Scientist: What surface does this nanobody cover on its target, a JAB domain-containing protein from Anaerolinea?

The target sequence is: MRFPEDMVEQILNHMQGNLQEERCGLIGGVNGEAHLFLPITNILHSPTRFRMDASEQWQAFQTFEAQGLELMAIVHSHPNGPSVPSPTDLAEFAYPGVLYLIAAPTAEGWQLRGFWLDEGQIREEGLEISRNASS

The starting binder is: QVQLVESGGGLVQAGGSLRLSCAASGITLRIIMNGWYRQAPGKERELVAGITAGPGYTYYADSVKGRFTISRDNAKNTVYLQMNSLKPEDTAVYYCAAMSLPGRVRLYWGQGTQVTVSS

A model of the two together, with the target as the first chain:
Amino acid sequence: MRFPEDMVEQILNHMQGNLQEERCGLIGGVNGEAHLFLPITNILHSPTRFRMDASEQWQAFQTFEAQGLELMAIVHSHPNGPSVPSPTDLAEFAYPGVLYLIAAPTAEGWQLRGFWLDEGQIREEGLEISRNASS
Amino acid sequence: QVQLVESGGGLVQAGGSLRLSCAASGITLRIIMNGWYRQAPGKERELVAGITAGPGYTYYADSVKGRFTISRDNAKNTVYLQMNSLKPEDTAVYYCAAMSLPGRVRLYWGQGTQVTVSS
């Protein structure tokens, strides 16, 4: 799963925009390569839970459809850690077969980690971060 | 191929109720979100209510909160919109929509069902 470096910076900047709440977004891509990050409002405004605004989700899906993209990943933040999915994340994940990204602080700064979630099982996916495309 | 078929529209007096149904066929796809949109004459189509698969989280437009309820029967592959305390402003064509995975994002739309609320 490949992500442009500037997209990872955009994601992490968005996730750090308010440390009093989990923040979230959707990633569109094709052939395992991320093409578009769309930030989505967390309507719960909670540091420990998120629920995406439904109108923004539908608009994001319409944008992905118009651009021929797949729903590649769902991303949200854990501003107080840990950098792994929670039991609530596992119980409430509605998009099997979609990469689940967690943005969280570590000793080296904020980092992005990816996971596959399947029926209560977690498998970490190594993320490839590529140089920004010049064209 | 997925087809969405709405039913339950019609003419009703203000203050009345209607229940819309949206049945999906061609269920080789996994539907992960369902929604109801409406379009009044001369207006843009707007999202009225939505529901996710799995936990069943719901969304409602402010104009319908407390009056409309979306629900899903997974066994029948059917989504419902219960509309209570109807107002003339609710007059519109109501469309069900579904998003499916895997692969490219695809949104499926029903043909629409007319709801007319008389004063």

Colleague: It covers a helical face bearing target W58 and F61, the strand around L69 and L71, and loop residues including R51 and Y95. Numbering is sequential along each chain, not an antibody scheme. All structures and binding effects here are computed, not measured.

Scientist: What does V105F do, in the binder's CDR3?

Colleague: The predicted effect is strongly negative. Valine nestles among target F61, F64, E65, E70 and L71, while its backbone hydrogen-bonds to that of L69. With phenylalanine, the binder has no reliable modelled position. The ring is probably too large for this space.

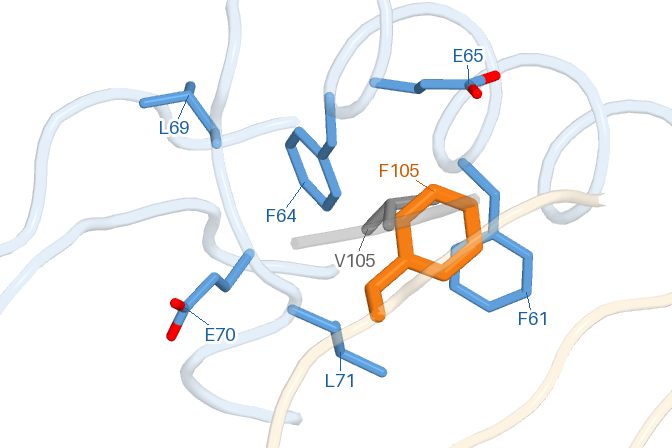
Binder edit V105F near target F61, F64, E65 and L69, with the old side chain gray, the new one orange and target residues blue. In every panel, a dashed line is a polar contact in that particular model; some don't hold up in repeat predictions, and the text doesn't count them.

Scientist: And G54W, in CDR2?

Colleague: That design is more likely to bind, by the model, and becomes the best design so far. Glycine has no lasting contact, whereas tryptophan lies against target A94 and hydrogen-bonds to the A91 backbone. Covering this unused surface seems to outweigh losing the contact between binder L47 and target S55.

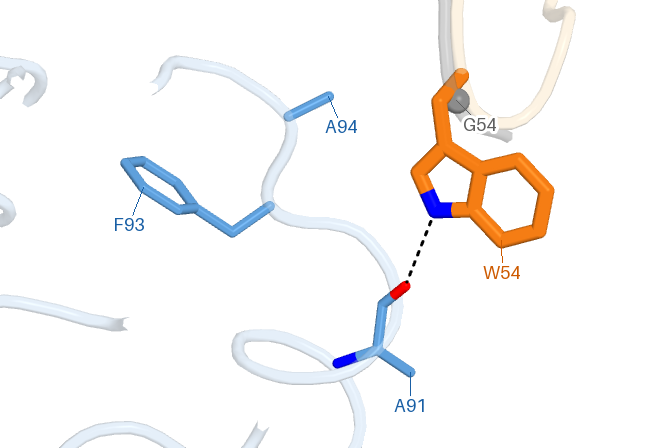
Binder edit G54W with target A91, F93 and A94.

Scientist: With W54 in place, what about R104P in CDR3?

Colleague: It gives a much poorer predicted binder. Arginine touches target G68 and hydrogen-bonds to its backbone; proline meets E70 instead. Binder A97 and L107 also leave target W58. Proline cannot donate that bond, and its rigid ring may distort the loop.

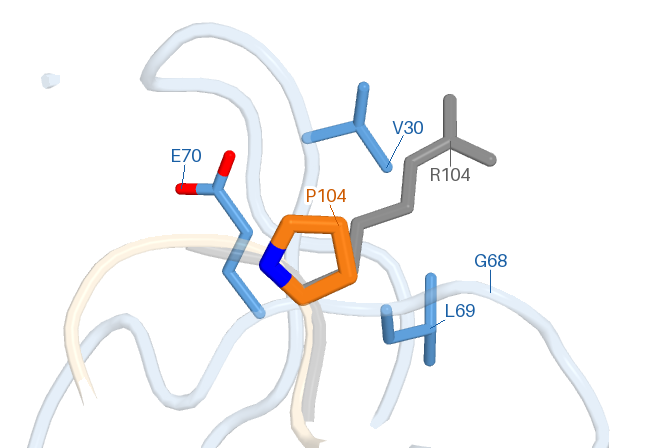
Binder edit R104P beside target G68, L69 and E70.

Scientist: How does P55Y fare in CDR2?

Colleague: By the model, it is far less likely to bind. Proline only grazes target E92, while tyrosine rests on it and forms a hydrogen bond. But other contacts rearrange: binder Y57 loses its own bond to E92, and binder Y59 leaves target A54. Proline may hold the loop in a shape that suits its neighbours.

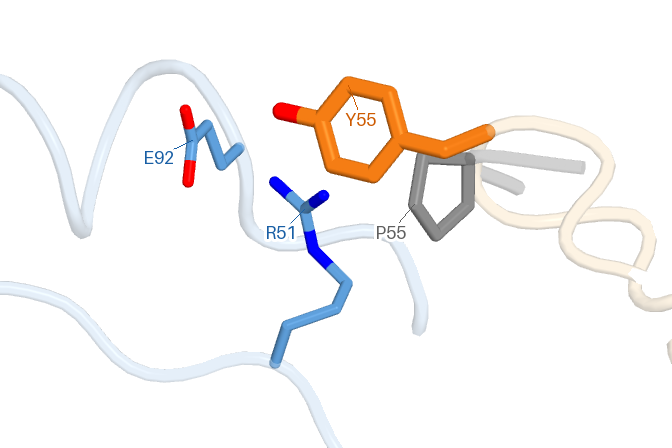
Binder edit P55Y near target R51 and E92, with the old binder laid onto the new pose.

Scientist: What happens with L101Q in CDR3?

Colleague: The predicted effect is negative. In the best design so far, leucine touches target L71 and Y95. Glutamine trades that packing for a hydrogen bond to the L71 backbone, apparently poor compensation on a hydrophobic patch.

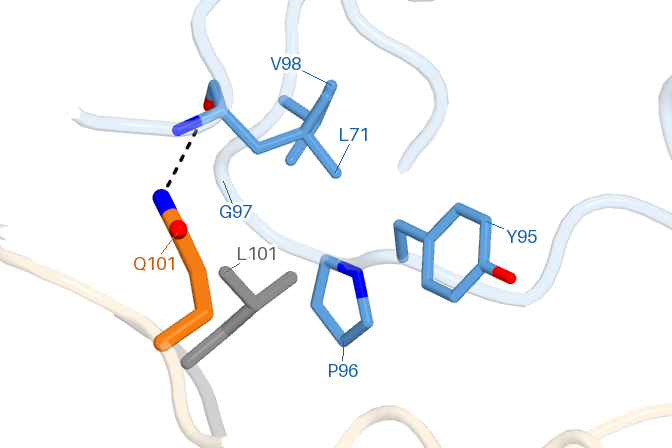
Binder edit L101Q with target L71, Y95 and P96.

Scientist: What about M33Y, in CDR1?

Colleague: The design becomes a far poorer predicted binder. Methionine lies across target Q57, W58 and F61. Tyrosine keeps the aromatic partners but loses Q57, perhaps because a rigid ring cannot follow the helix surface as a flexible chain can.

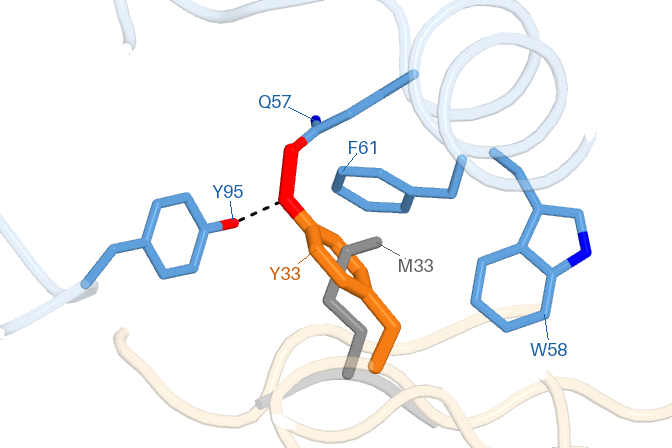
Binder edit M33Y among target Q57, W58, F61 and Y95.

Scientist: And the trial of M99I in CDR3?

Colleague: The predicted effect is neutral, so methionine stays. Isoleucine keeps target F61 and adds W58. Either hydrophobic side chain seems acceptable, and the extra contact brings no clear benefit.

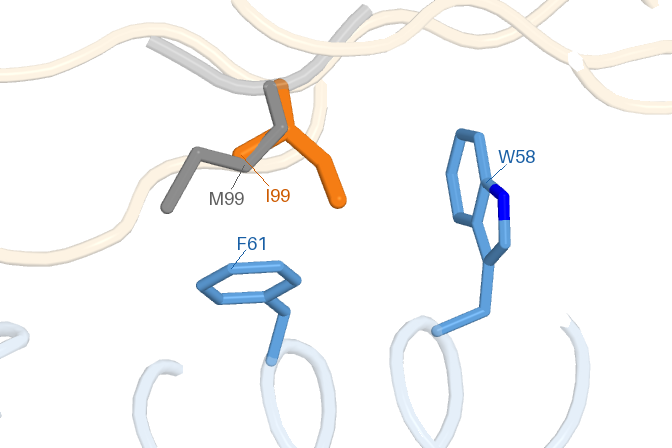
Binder edit M99I beside target W58 and F61.

Scientist: What does M33F do in CDR1?

Colleague: It makes binding much less likely, by the model. Like tyrosine, phenylalanine retains target W58 and F61 but loses Q57. That suggests the trouble lies in side-chain shape rather than tyrosine's hydroxyl.

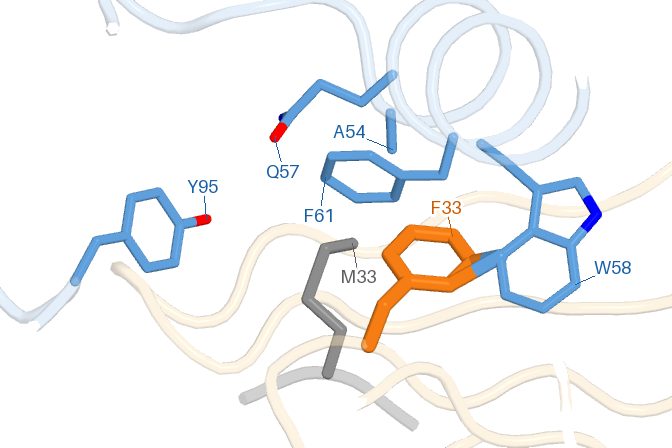
Binder edit M33F with target Q57, W58 and F61.

Scientist: How about Y59F in CDR2?

Colleague: The predicted effect is positive, and F59 joins W54 in the best design so far. Tyrosine touches only target A54, while phenylalanine also reaches S55 and W58. Removing the hydroxyl may let the ring settle against the helix. Binder Y37, in the framework, gains a hydrogen bond to target W58. Meanwhile, binder W54 and Y57 lose their bonds to target A91 and E92, respectively, so those look dispensable.

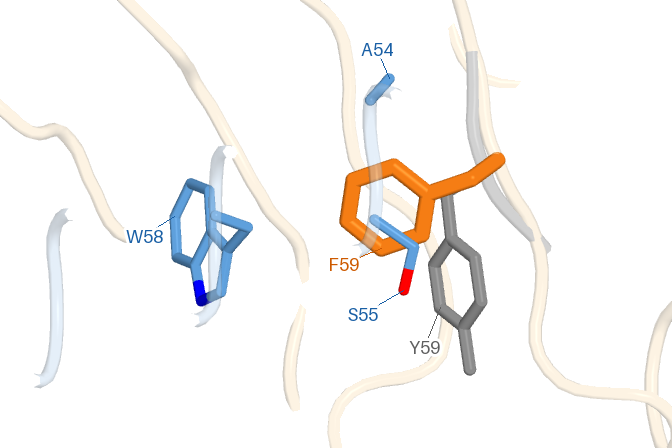
Binder edit Y59F near target A54, S55 and W58, with the old binder laid onto the new pose.

Scientist: What comes of I32Y in CDR1?

Colleague: It is a poorer predicted binder. Isoleucine sits against target F61 and Y95, but tyrosine finds no stable partner, and binder L101 shifts from target L71 to those rings. A compact hydrophobic side chain seems to fit better.

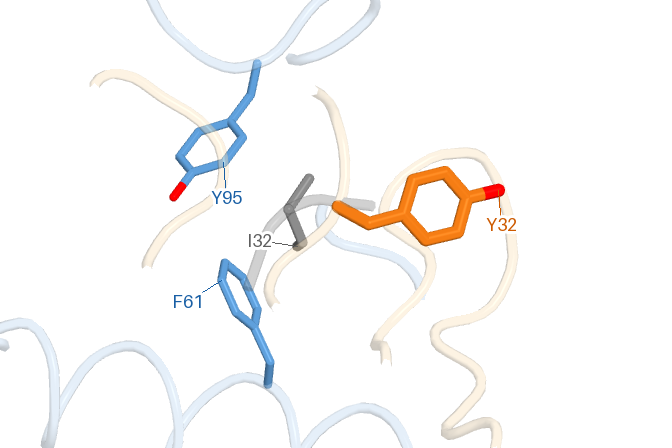
Binder edit I32Y beside target F61 and Y95.

Scientist: And T52S in CDR2?

Colleague: The model makes that design less likely to bind. Threonine brushes target A54 and Q57, and serine brushes only Q57. Such faint contacts do not explain the result.

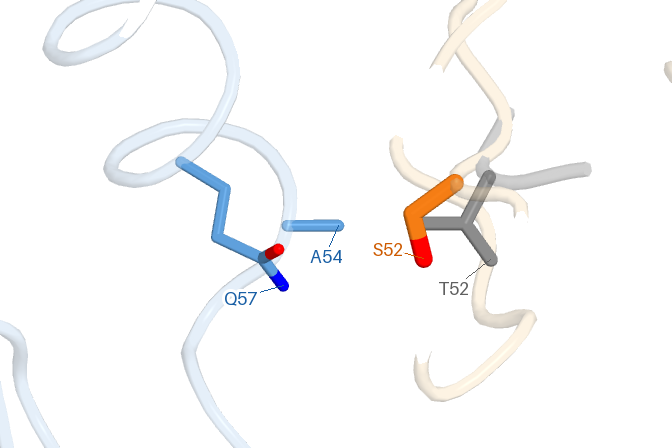
Binder edit T52S with target A54 and Q57.

Scientist: How does M33L fare in CDR1?

Colleague: Its predicted effect is large and negative. Leucine keeps target W58 and F61 and loses Q57, just as the aromatic replacements do. Since leucine is close to methionine in size, the position probably needs an unbranched chain's reach and flexibility.

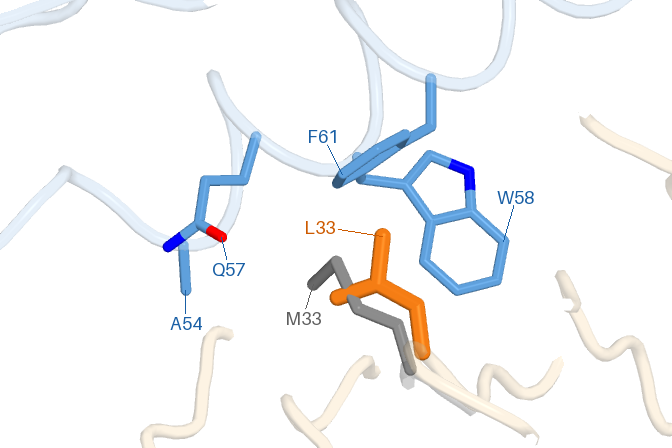
Binder edit M33L among target A54, Q57, W58 and F61.

Scientist: What about F59I in CDR2?

Colleague: That yields a much poorer predicted binder. Isoleucine touches target A54, S55 and W58 just as phenylalanine does, so the partners alone do not explain it. A flat ring may fit more closely. Elsewhere, binder M33 loses target Q57 and binder M99 loses target Q62, which may contribute.

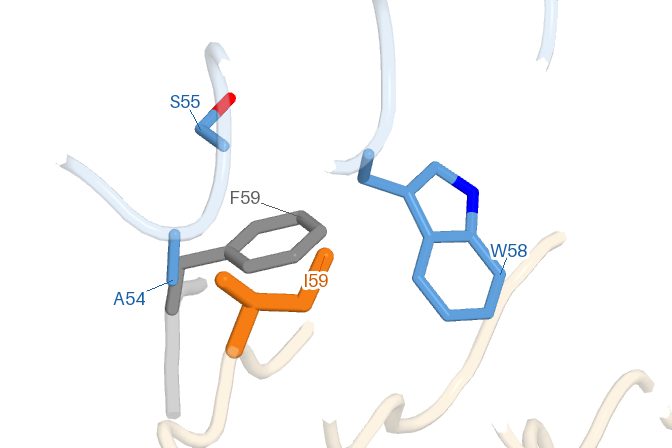
Binder edit F59I beside target A54, S55 and W58.

Scientist: What does Y57H do, also in CDR2?

Colleague: The design is about as likely to bind, by the model, so tyrosine stays. Histidine rests against target R51 and hydrogen-bonds to it, apparently doing the same job as tyrosine.

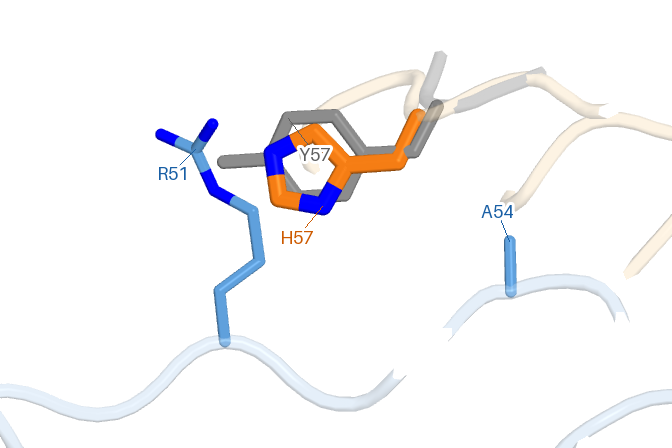
Binder edit Y57H with target R51 and A54.

Scientist: And Y57D?

Colleague: It makes a better predicted binder and is kept. Aspartate replaces tyrosine's packing and hydrogen bond with a salt bridge to target R51. Its negative charge plausibly offers what neither tyrosine nor histidine does. Binder T52 also settles against target A54, and binder P55 against target R51.

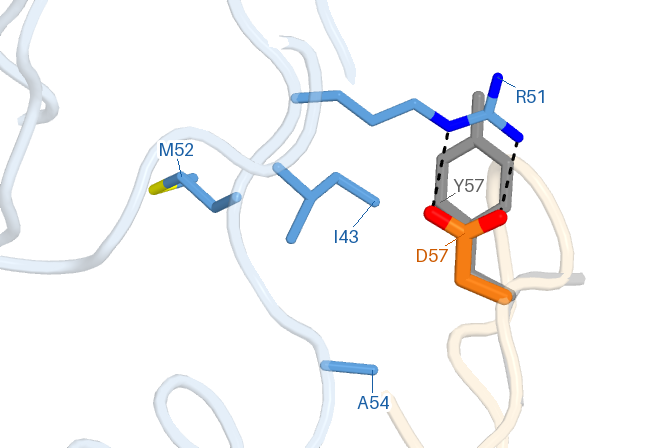
Binder edit Y57D near target I43, R51, M52 and A54.

Scientist: Which design is best overall?

Colleague: The one carrying G54W, Y59F and Y57D. By the model, it is far more likely to bind than the starting design, and its interface is confidently predicted.

Its sequence is: QVQLVESGGGLVQAGGSLRLSCAASGITLRIIMNGWYRQAPGKERELVAGITAWPGDTFYADSVKGRFTISRDNAKNTVYLQMNSLKPEDTAVYYCAAMSLPGRVRLYWGQGTQVTVSS

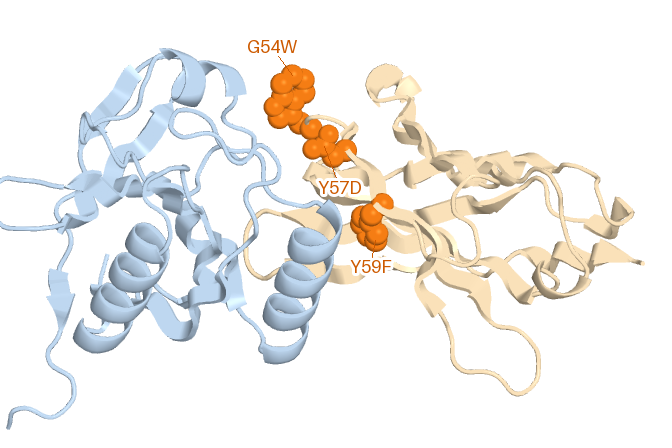
The whole final complex, with the target pale blue, the binder pale orange and side chains that differ from the start as orange spheres.

Scientist: So what does this target want from a binder?

Colleague: The predictions favor closely fitted hydrophobic cover for target W58 and F61. On the binder, that means flexible methionine at 33, compact I32 and V105, phenylalanine at 59, and methionine or isoleucine at 99. Around that core, they favor tryptophan at 54 against target A94, leucine at 101 against target L71, arginine at 104 bonding to the target G68 backbone, and a negative charge at 57 facing target R51.

They disfavor rings or branching at binder position 33, aromatic bulk at 32 or 105, isoleucine at 59, polar glutamine at 101 and serine at 52. They also argue against introducing proline at 104 or replacing it with tyrosine at 55, where a new local contact comes at the expense of others.